User: The target is the alpha subunit of a bacterial fatty-acid oxidation protein, possibly just one domain, and the binder is a nanobody.

Target: MESKINYETCIKKILSEYSNYKTEWSDIKLIFDDDRKHYLIVRVGWYNQKRIHTCLIHIDVCGDTIIIQENNTENLIDIELVKLGVSKDKITFGFLPPEIQQH

Starting nanobody: QVQLQESGGGLVQAGGSLRLSCAVSGITLKYAKIYWYRQAPGKQRELVAIIIAGGREFYADSAKGRFTISRDNTKNTVYLQMDNLKPEDTAVYYCNAERFGLRYWGQGTQVTVSS

In silico complex, binder last:
Amino acid sequence: MESKINYETCIKKILSEYSNYKTEWSDIKLIFDDDRKHYLIVRVGWYNQKRIHTCLIHIDVCGDTIIIQENNTENLIDIELVKLGVSKDKITFGFLPPEIQQH
Amino acid sequence: QVQLQESGGGLVQAGGSLRLSCAVSGITLKYAKIYWYRQAPGKQRELVAIIIAGGREFYADSAKGRFTISRDNTKNTVYLQMDNLKPEDTAVYYCNAERFGLRYWGQGTQVTVSS
Repeated sequence: MESKINYETCIKKILSEYSNYKTEWSDIKLIFDDDRKHYLIVRVGWYNQKRIHTCLIHIDVCGDTIIIQENNTENLIDIELVKLGVSKDKITFGFLPPEIQQH
Repeated sequence: QVQLQESGGGLVQAGGSLRLSCAVSGITLKYAKIYWYRQAPGKQRELVAIIIAGGREFYADSAKGRFTISRDNTKNTVYLQMDNLKPEDTAVYYCNAERFGLRYWGQGTQVTVSS
């Protein structure tokens, strides 16, 4: 039987697998704000006296749309969401300027 | 130190083709977003094409069907293939790399399309 796609569940499933991006010098923080629908992966640490604090992935849910606000990985998050059943038309890239037609 | 160097610009007749290159050093291209912008005299800089990490390409309407962005990670170089050039494509073309919220610009290469 078909069930409704829960965007937040799909997003958390994908992002939770990024725990393995932990390195000897950095940790991965999973930041899931279900109230405001913000989902982030942040790398934090220190390497050779250099501070590591960077957003790897930032996804928002706004209404019935998933907005990929940032992706600093080589993985195609939109393709991963589509594999979980999210419609391609419901996914946008927030880092693209408005003059780029996405759909 | 991050450096971007554009090349391949020049004078070409309308209908012709050029291939621009952007050689990148100081960061690994594989994980960056790379943009091509252009700026004609007296106009605002406008986006032409983007290639993101993972290799997806996006184009402004003015470039769709005529321009192709690509990259070669082994040479750490991004290309803009420009076909069926028109006089309105005349501009300085800039590459821009973005990684972890930081942006790095090249000096630009002039493209001039004569009628």

What is the site like?

Expert: It spans strands, loops and a little helix, with acidic target residues such as E70, E74 and D78 alongside hydrophobic F93, F95, L96, P97 and I100. Numbering is sequential along each chain, not an antibody scheme. All structures and outcomes here come from computation, not experiment. Each candidate makes substitutions in the template, the best nanobody so far, and is compared with it.

User: In CDR1, K33 forms a salt bridge with target E70 and rests on F95. In CDR2, A53 grazes target T73, E74 and L76. What do K33->S and A53->R do?

Expert: Predicted affinity falls sharply, and no reliable pose emerges. Serine may be too short to reach E70, though arginine could also crowd the target.

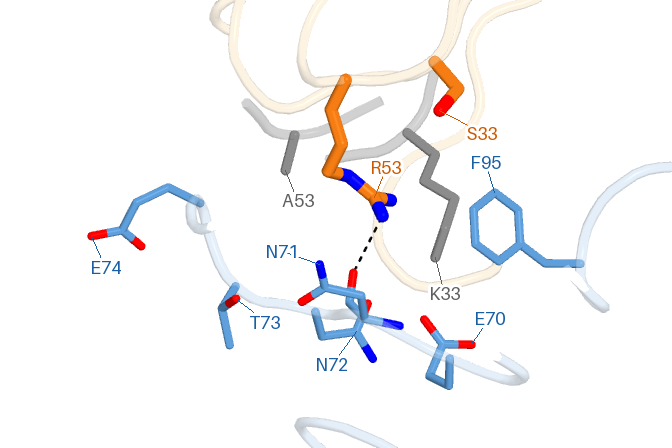
K33->S and A53->R near target E70, T73, E74 and F95, with old side chains gray, new ones orange and target residues blue. Throughout, dashed lines are the polar contacts of just the one model drawn; the discussion ignores those that don't recur across predictions.

User: What about K33->R, at that same contact with target E70 and F95?

Expert: It ranks better and becomes the template. Arginine keeps both contacts, and its broad guanidinium group may pair more effectively with the carboxylate. Binder I50 now meets target P97, and binder E98 no longer sits close to the like-charged E70.

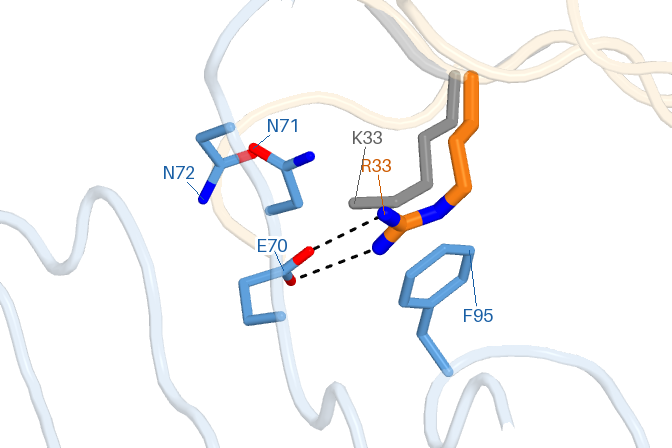
K33->R beside target E70 and F95.

User: R33 now holds target E70 and F95. How does R33->L fare?

Expert: Predicted binding is much weaker, with no dependable pose. Leucine could suit F95, but presumably leaves E70 without a polar partner.

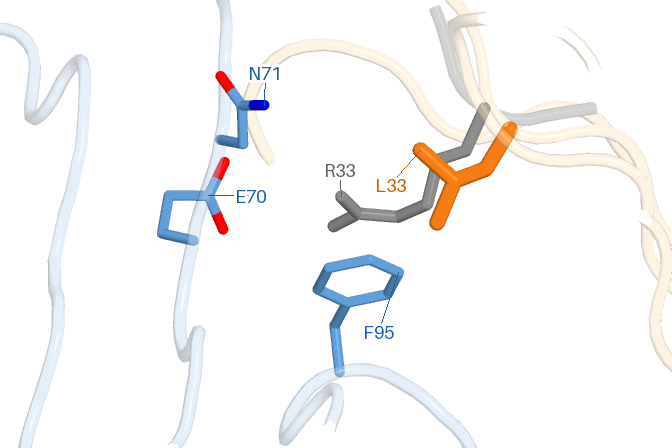
R33->L beside target E70 and F95.

User: F58 in CDR2 lies against target F93, L96 and I100. What happens with F58->L?

Expert: It ranks far worse. Leucine retains L96 and I100 but loses F93, while binder R56 approaches the like-charged target K88. A flat ring probably fills this hydrophobic patch better than a branched chain.

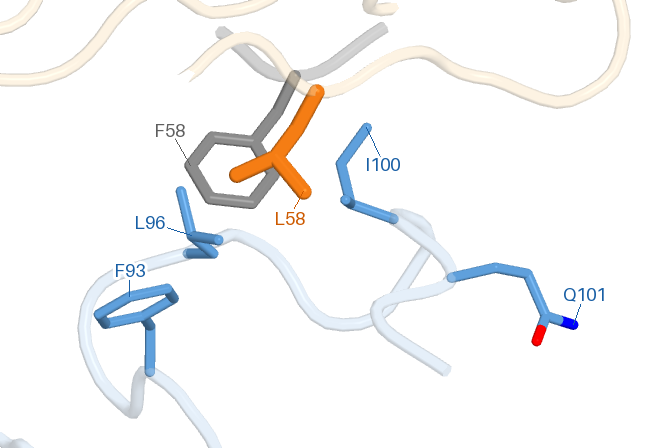
F58->L among target F93, L96 and I100.

User: In CDR3, R99 hydrogen-bonds to the backbone of target N72, and F100 contacts target T54 and N72. And R99->P with F100->N?

Expert: Predicted affinity is lower. Proline makes no lasting contact, and asparagine only brushes T54 and N72. Either the lost bond or the lost ring could be responsible.

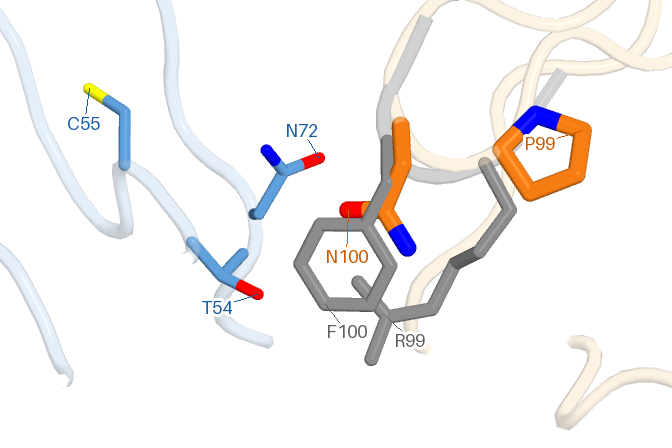
R99->P and F100->N near target T54 and N72.

User: Y59 in CDR2 hardly reaches target I100. Does Y59->W matter?

Expert: It is predicted to be harmless, but no improvement, so the template stays. Tryptophan scarcely touches I100 either, suggesting a peripheral position. Added packing elsewhere, including binder Y35 on target P97, brings no evident benefit.

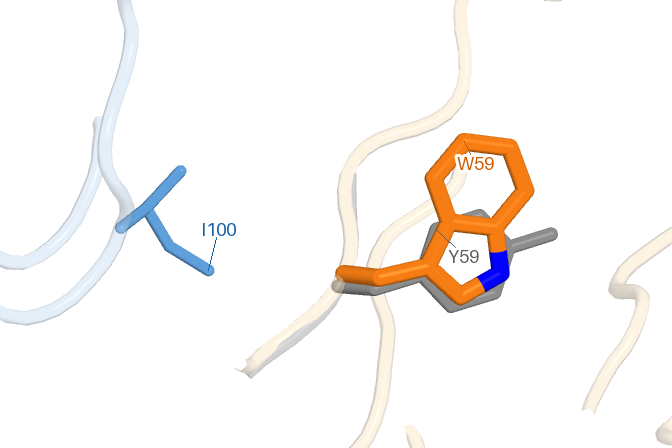
Y59->W near target I100.

User: K30 in CDR1 forms a salt bridge with target E74, while R33 engages E70 and F95. What about K30->I with R33->P?

Expert: The pair is predicted to be very harmful and yields no credible pose. Both acids lose their partners, and proline may distort the loop. The change at 33 could be enough alone.

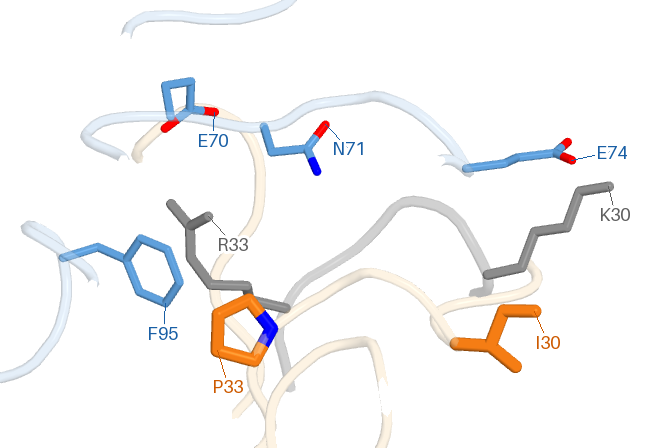
K30->I and R33->P near target E70, E74 and F95.

User: G54 in CDR2 skims target E74 and L76, and Y59 skims I100. How do G54->A and Y59->F compare?

Expert: Together they rank worse. Alanine gains packing on L76, phenylalanine remains marginal, and binder R99 loses its bond to target N72. These small shifts don't clearly explain the decline.

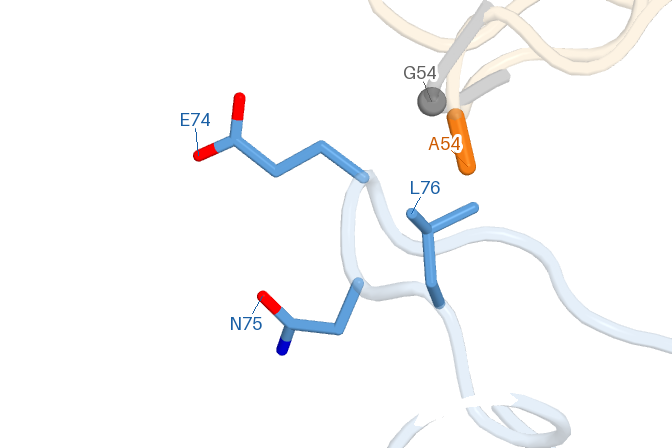
G54->A beside target E74 and L76.

User: What if R33->G replaces the side chain that meets target E70 and F95?

Expert: Predicted affinity falls steeply, and the pose is uncertain. Glycine adds no bulk that could clash, so the likely cause is the missing side chain, perhaps with a floppier loop.

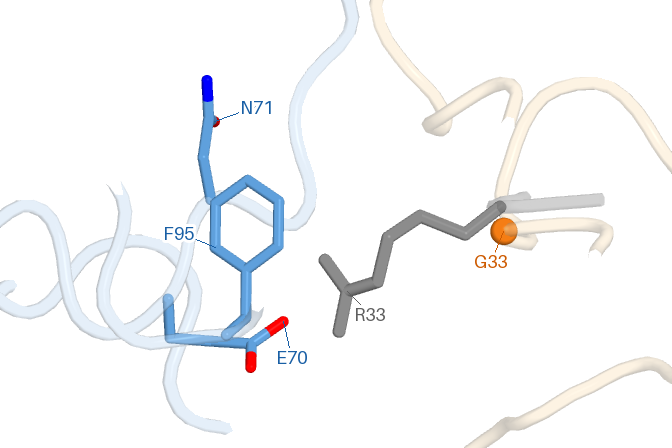
R33->G near target E70 and F95.

User: I50 in CDR2 sits on target L96 and P97, and R99 bonds to the N72 backbone. What follows from I50->L with R99->N?

Expert: Predicted binding is weaker. Leucine keeps L96 but loses P97, and asparagine finds no stable partner. The altered branching may fit less well, but the two effects can't be separated.

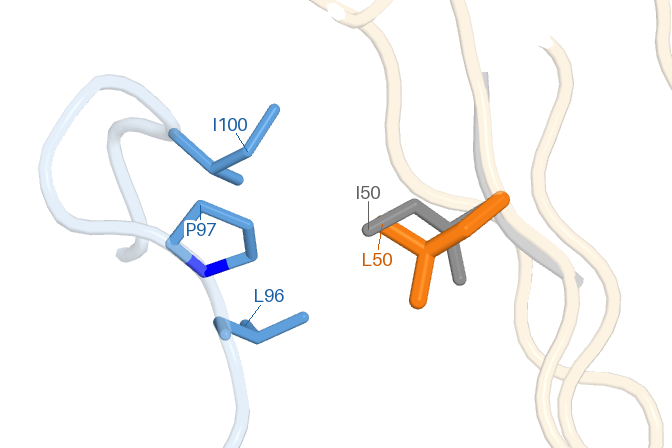
I50->L beside target L96 and P97.

User: Y31 in CDR1 leans on target E74. What does Y31->K do?

Expert: Predicted affinity is essentially unchanged, and the template stands. Lysine makes only glancing contact with E74, so the ring seems dispensable. A positive charge near an acid doesn't guarantee a salt bridge.

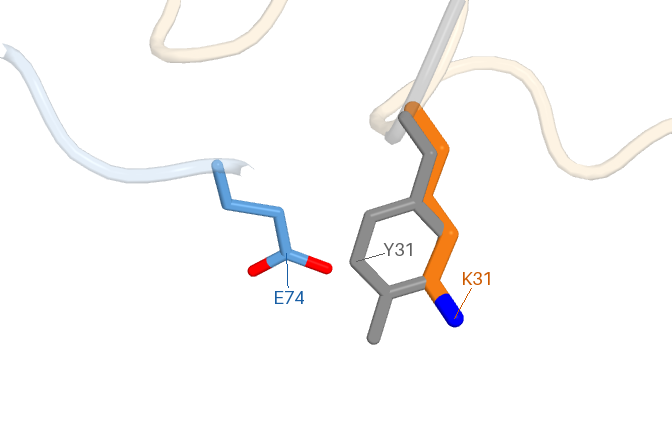
Y31->K beside target E74.

User: R56 in CDR2 forms a salt bridge with target D78, and F58 covers F93, L96 and I100. How about R56->N with F58->L?

Expert: This candidate ranks far worse and lacks a trustworthy pose. F58->L is already very harmful alone in the predictions, so this says little about the salt bridge.

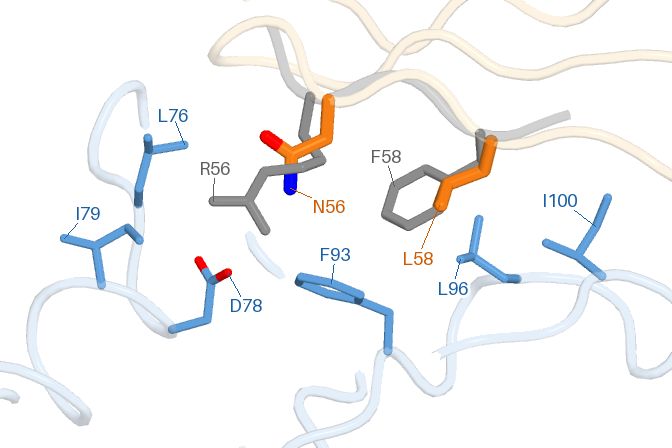
R56->N and F58->L near target D78, F93, L96 and I100.

User: And R33->H, where arginine meets target E70 and F95?

Expert: It ranks about level, so arginine stays. Histidine hydrogen-bonds to target E70 and the N71 backbone and still lies against F95. A polar group reaching E70 apparently suffices without a salt bridge. Binder R99 loses its bond to target N72, suggesting that bond is not essential.

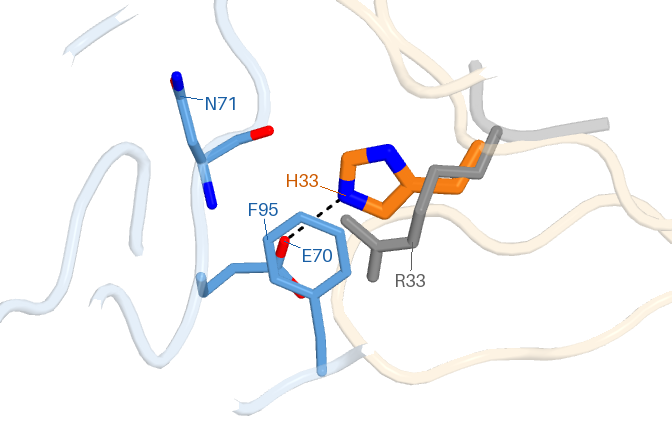
R33->H beside target E70, N71 and F95.

User: I52 in CDR2 also rests on target F95. What comes of I52->H?

Expert: Predicted affinity is much lower. Histidine leaves F95 to contact target N71 and bond to its backbone, and binder I50 loses target P97. The new bond probably can't repay putting a polar ring in a hydrophobic spot.

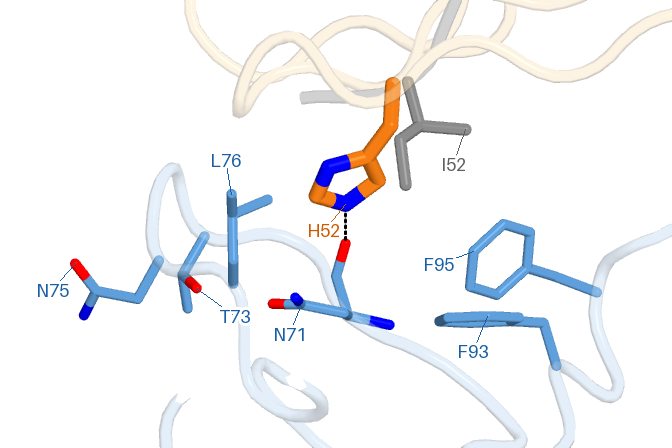
I52->H near target N71 and F95.

User: With R33 on target E70 and F95, and A53 just brushing T73, E74 and L76, what do R33->I and A53->E do?

Expert: Predicted binding is far weaker, and no convincing pose forms. Isoleucine, like leucine, can't bond to E70, and the added glutamate may be repelled by target E74.

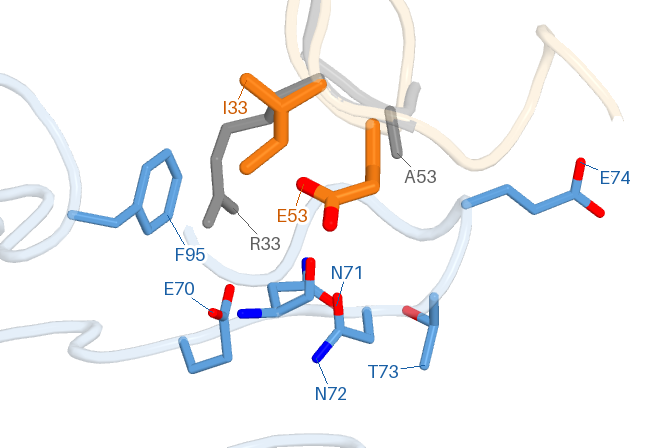
R33->I and A53->E near target E70, E74 and F95, with the variant laid onto the earlier design's pose.

User: I52 contacts target F95, while G54 lightly touches E74 and L76. What about I52->V with G54->Y?

Expert: The combination is predicted to be harmful. Valine keeps F95, and tyrosine lies across target N72, T73 and E74. However, binder K30 and Y31 lose E74, and F58 trades target I100 for F95. The bulky ring may be shifting the nanobody, though valine could contribute.

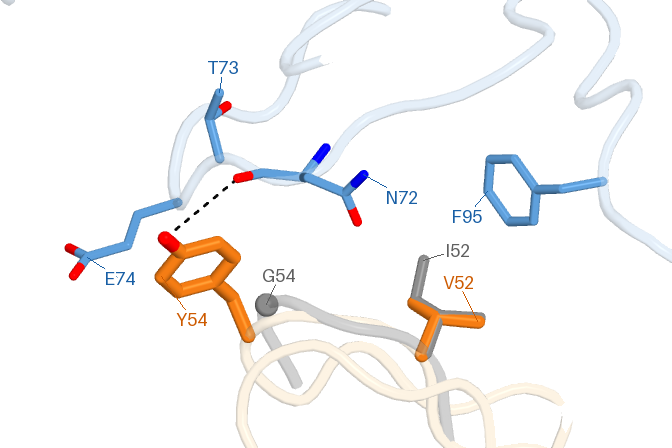
I52->V and G54->Y near target N72, T73, E74 and F95, with the old binder laid onto the new pose.

User: G54 is at the edge of target E74 and L76, and F100 sits on target T54 and N72. And G54->N with F100->Y?

Expert: Predicted affinity holds about steady, and neither is kept. Asparagine contacts target L76 and hydrogen-bonds to D78, while tyrosine stays on N72, bonding through its own backbone. The salt bridges from binder K30 and R56 disappear, so gains and losses may cancel.

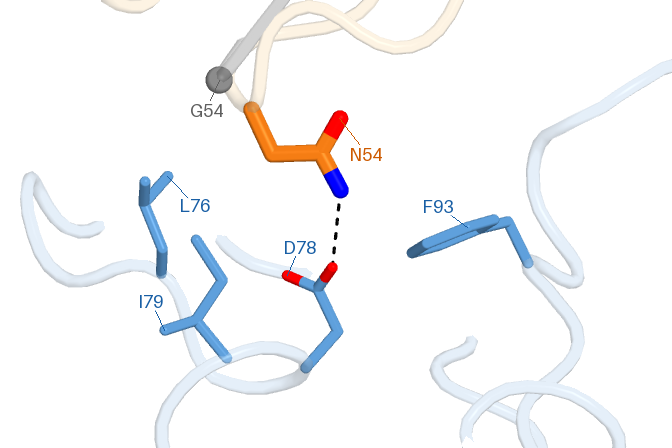
G54->N near target L76 and D78, with the old binder laid onto the new pose.

User: F58 contacts target F93, L96 and I100. How does F58->Y do?

Expert: Predicted affinity rises, making this the template. Tyrosine keeps L96 and I100. Binder Y35 gains target P97 and L47 gains target E99, while I52 slips off F95. Tyrosine loses F93 just as leucine does, so the aromatic ring seems to matter more than that contact. The hydroxyl's role is unclear.

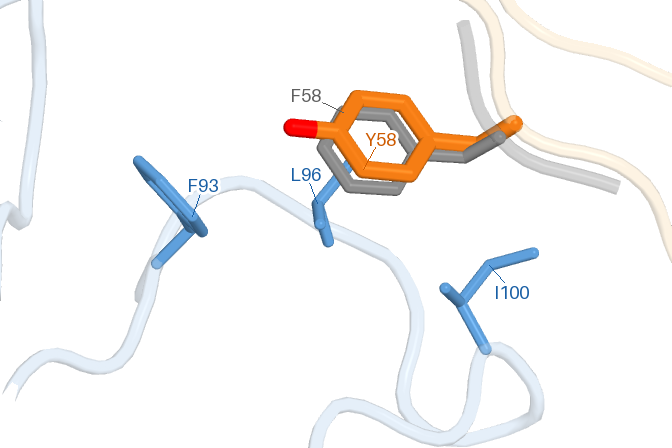
F58->Y among target F93, L96 and I100.

User: A53 only grazes target T73 and E74, and G54 grazes E74 and L76. What do A53->I and G54->Q bring?

Expert: Predicted binding is stronger, and both are carried forward. Isoleucine settles against target N72. Glutamine hydrogen-bonds to the backbone of target N71 and T73 and lies along E74 and L76, while binder I52 regains F95. The pair probably fills space left by two small residues, though neither can be credited alone.

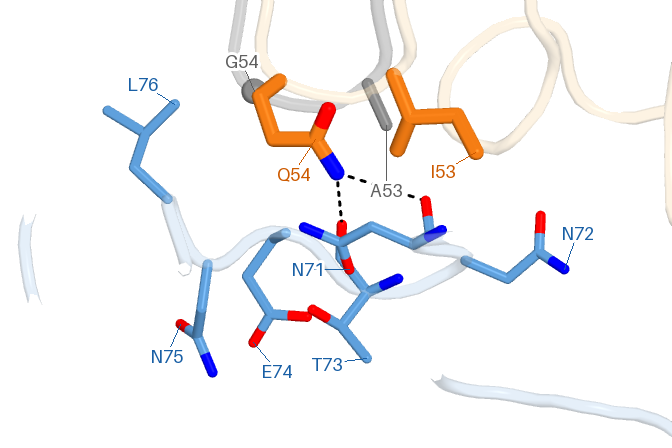
A53->I and G54->Q against target N71, N72, T73, E74 and L76.

User: Which design is best overall?

Expert: This latest template, carrying K33->R, A53->I, G54->Q and F58->Y. It ranks far better than the starting nanobody, and its interface is predicted with confidence.

Final nanobody: QVQLQESGGGLVQAGGSLRLSCAVSGITLKYARIYWYRQAPGKQRELVAIIIIQGREYYADSAKGRFTISRDNTKNTVYLQMDNLKPEDTAVYYCNAERFGLRYWGQGTQVTVSS

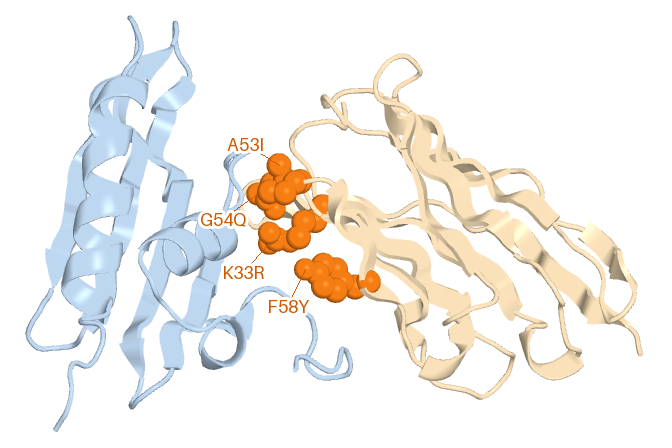
The final complex, with the target pale blue, the nanobody pale orange and side chains that differ from the start as orange spheres.

User: What does this target want from a binder?

Expert: The predictions favor a side chain at binder position 33 that bonds to target E70 while lying on F95: arginine or histidine, ahead of lysine. At 58 they favor an aromatic ring over target L96 and I100, preferably tyrosine, and at 52 a hydrophobic residue against F95. Isoleucine at 53 with glutamine at 54 suits the target's N71 to L76 stretch.

Binder Y35, L47 and I50 around target P97, R56 at D78, and F100 at target T54 and N72 complete the modelled interface, though their individual worth is untested. Positions 31 and 59 look tolerant.

The predictions argue against small or purely hydrophobic residues at 33, leucine at 58 and histidine at 52. Charged residues at 53, tyrosine at 54 and loss of the ring at 100 are also suspect, but each appears only alongside another substitution.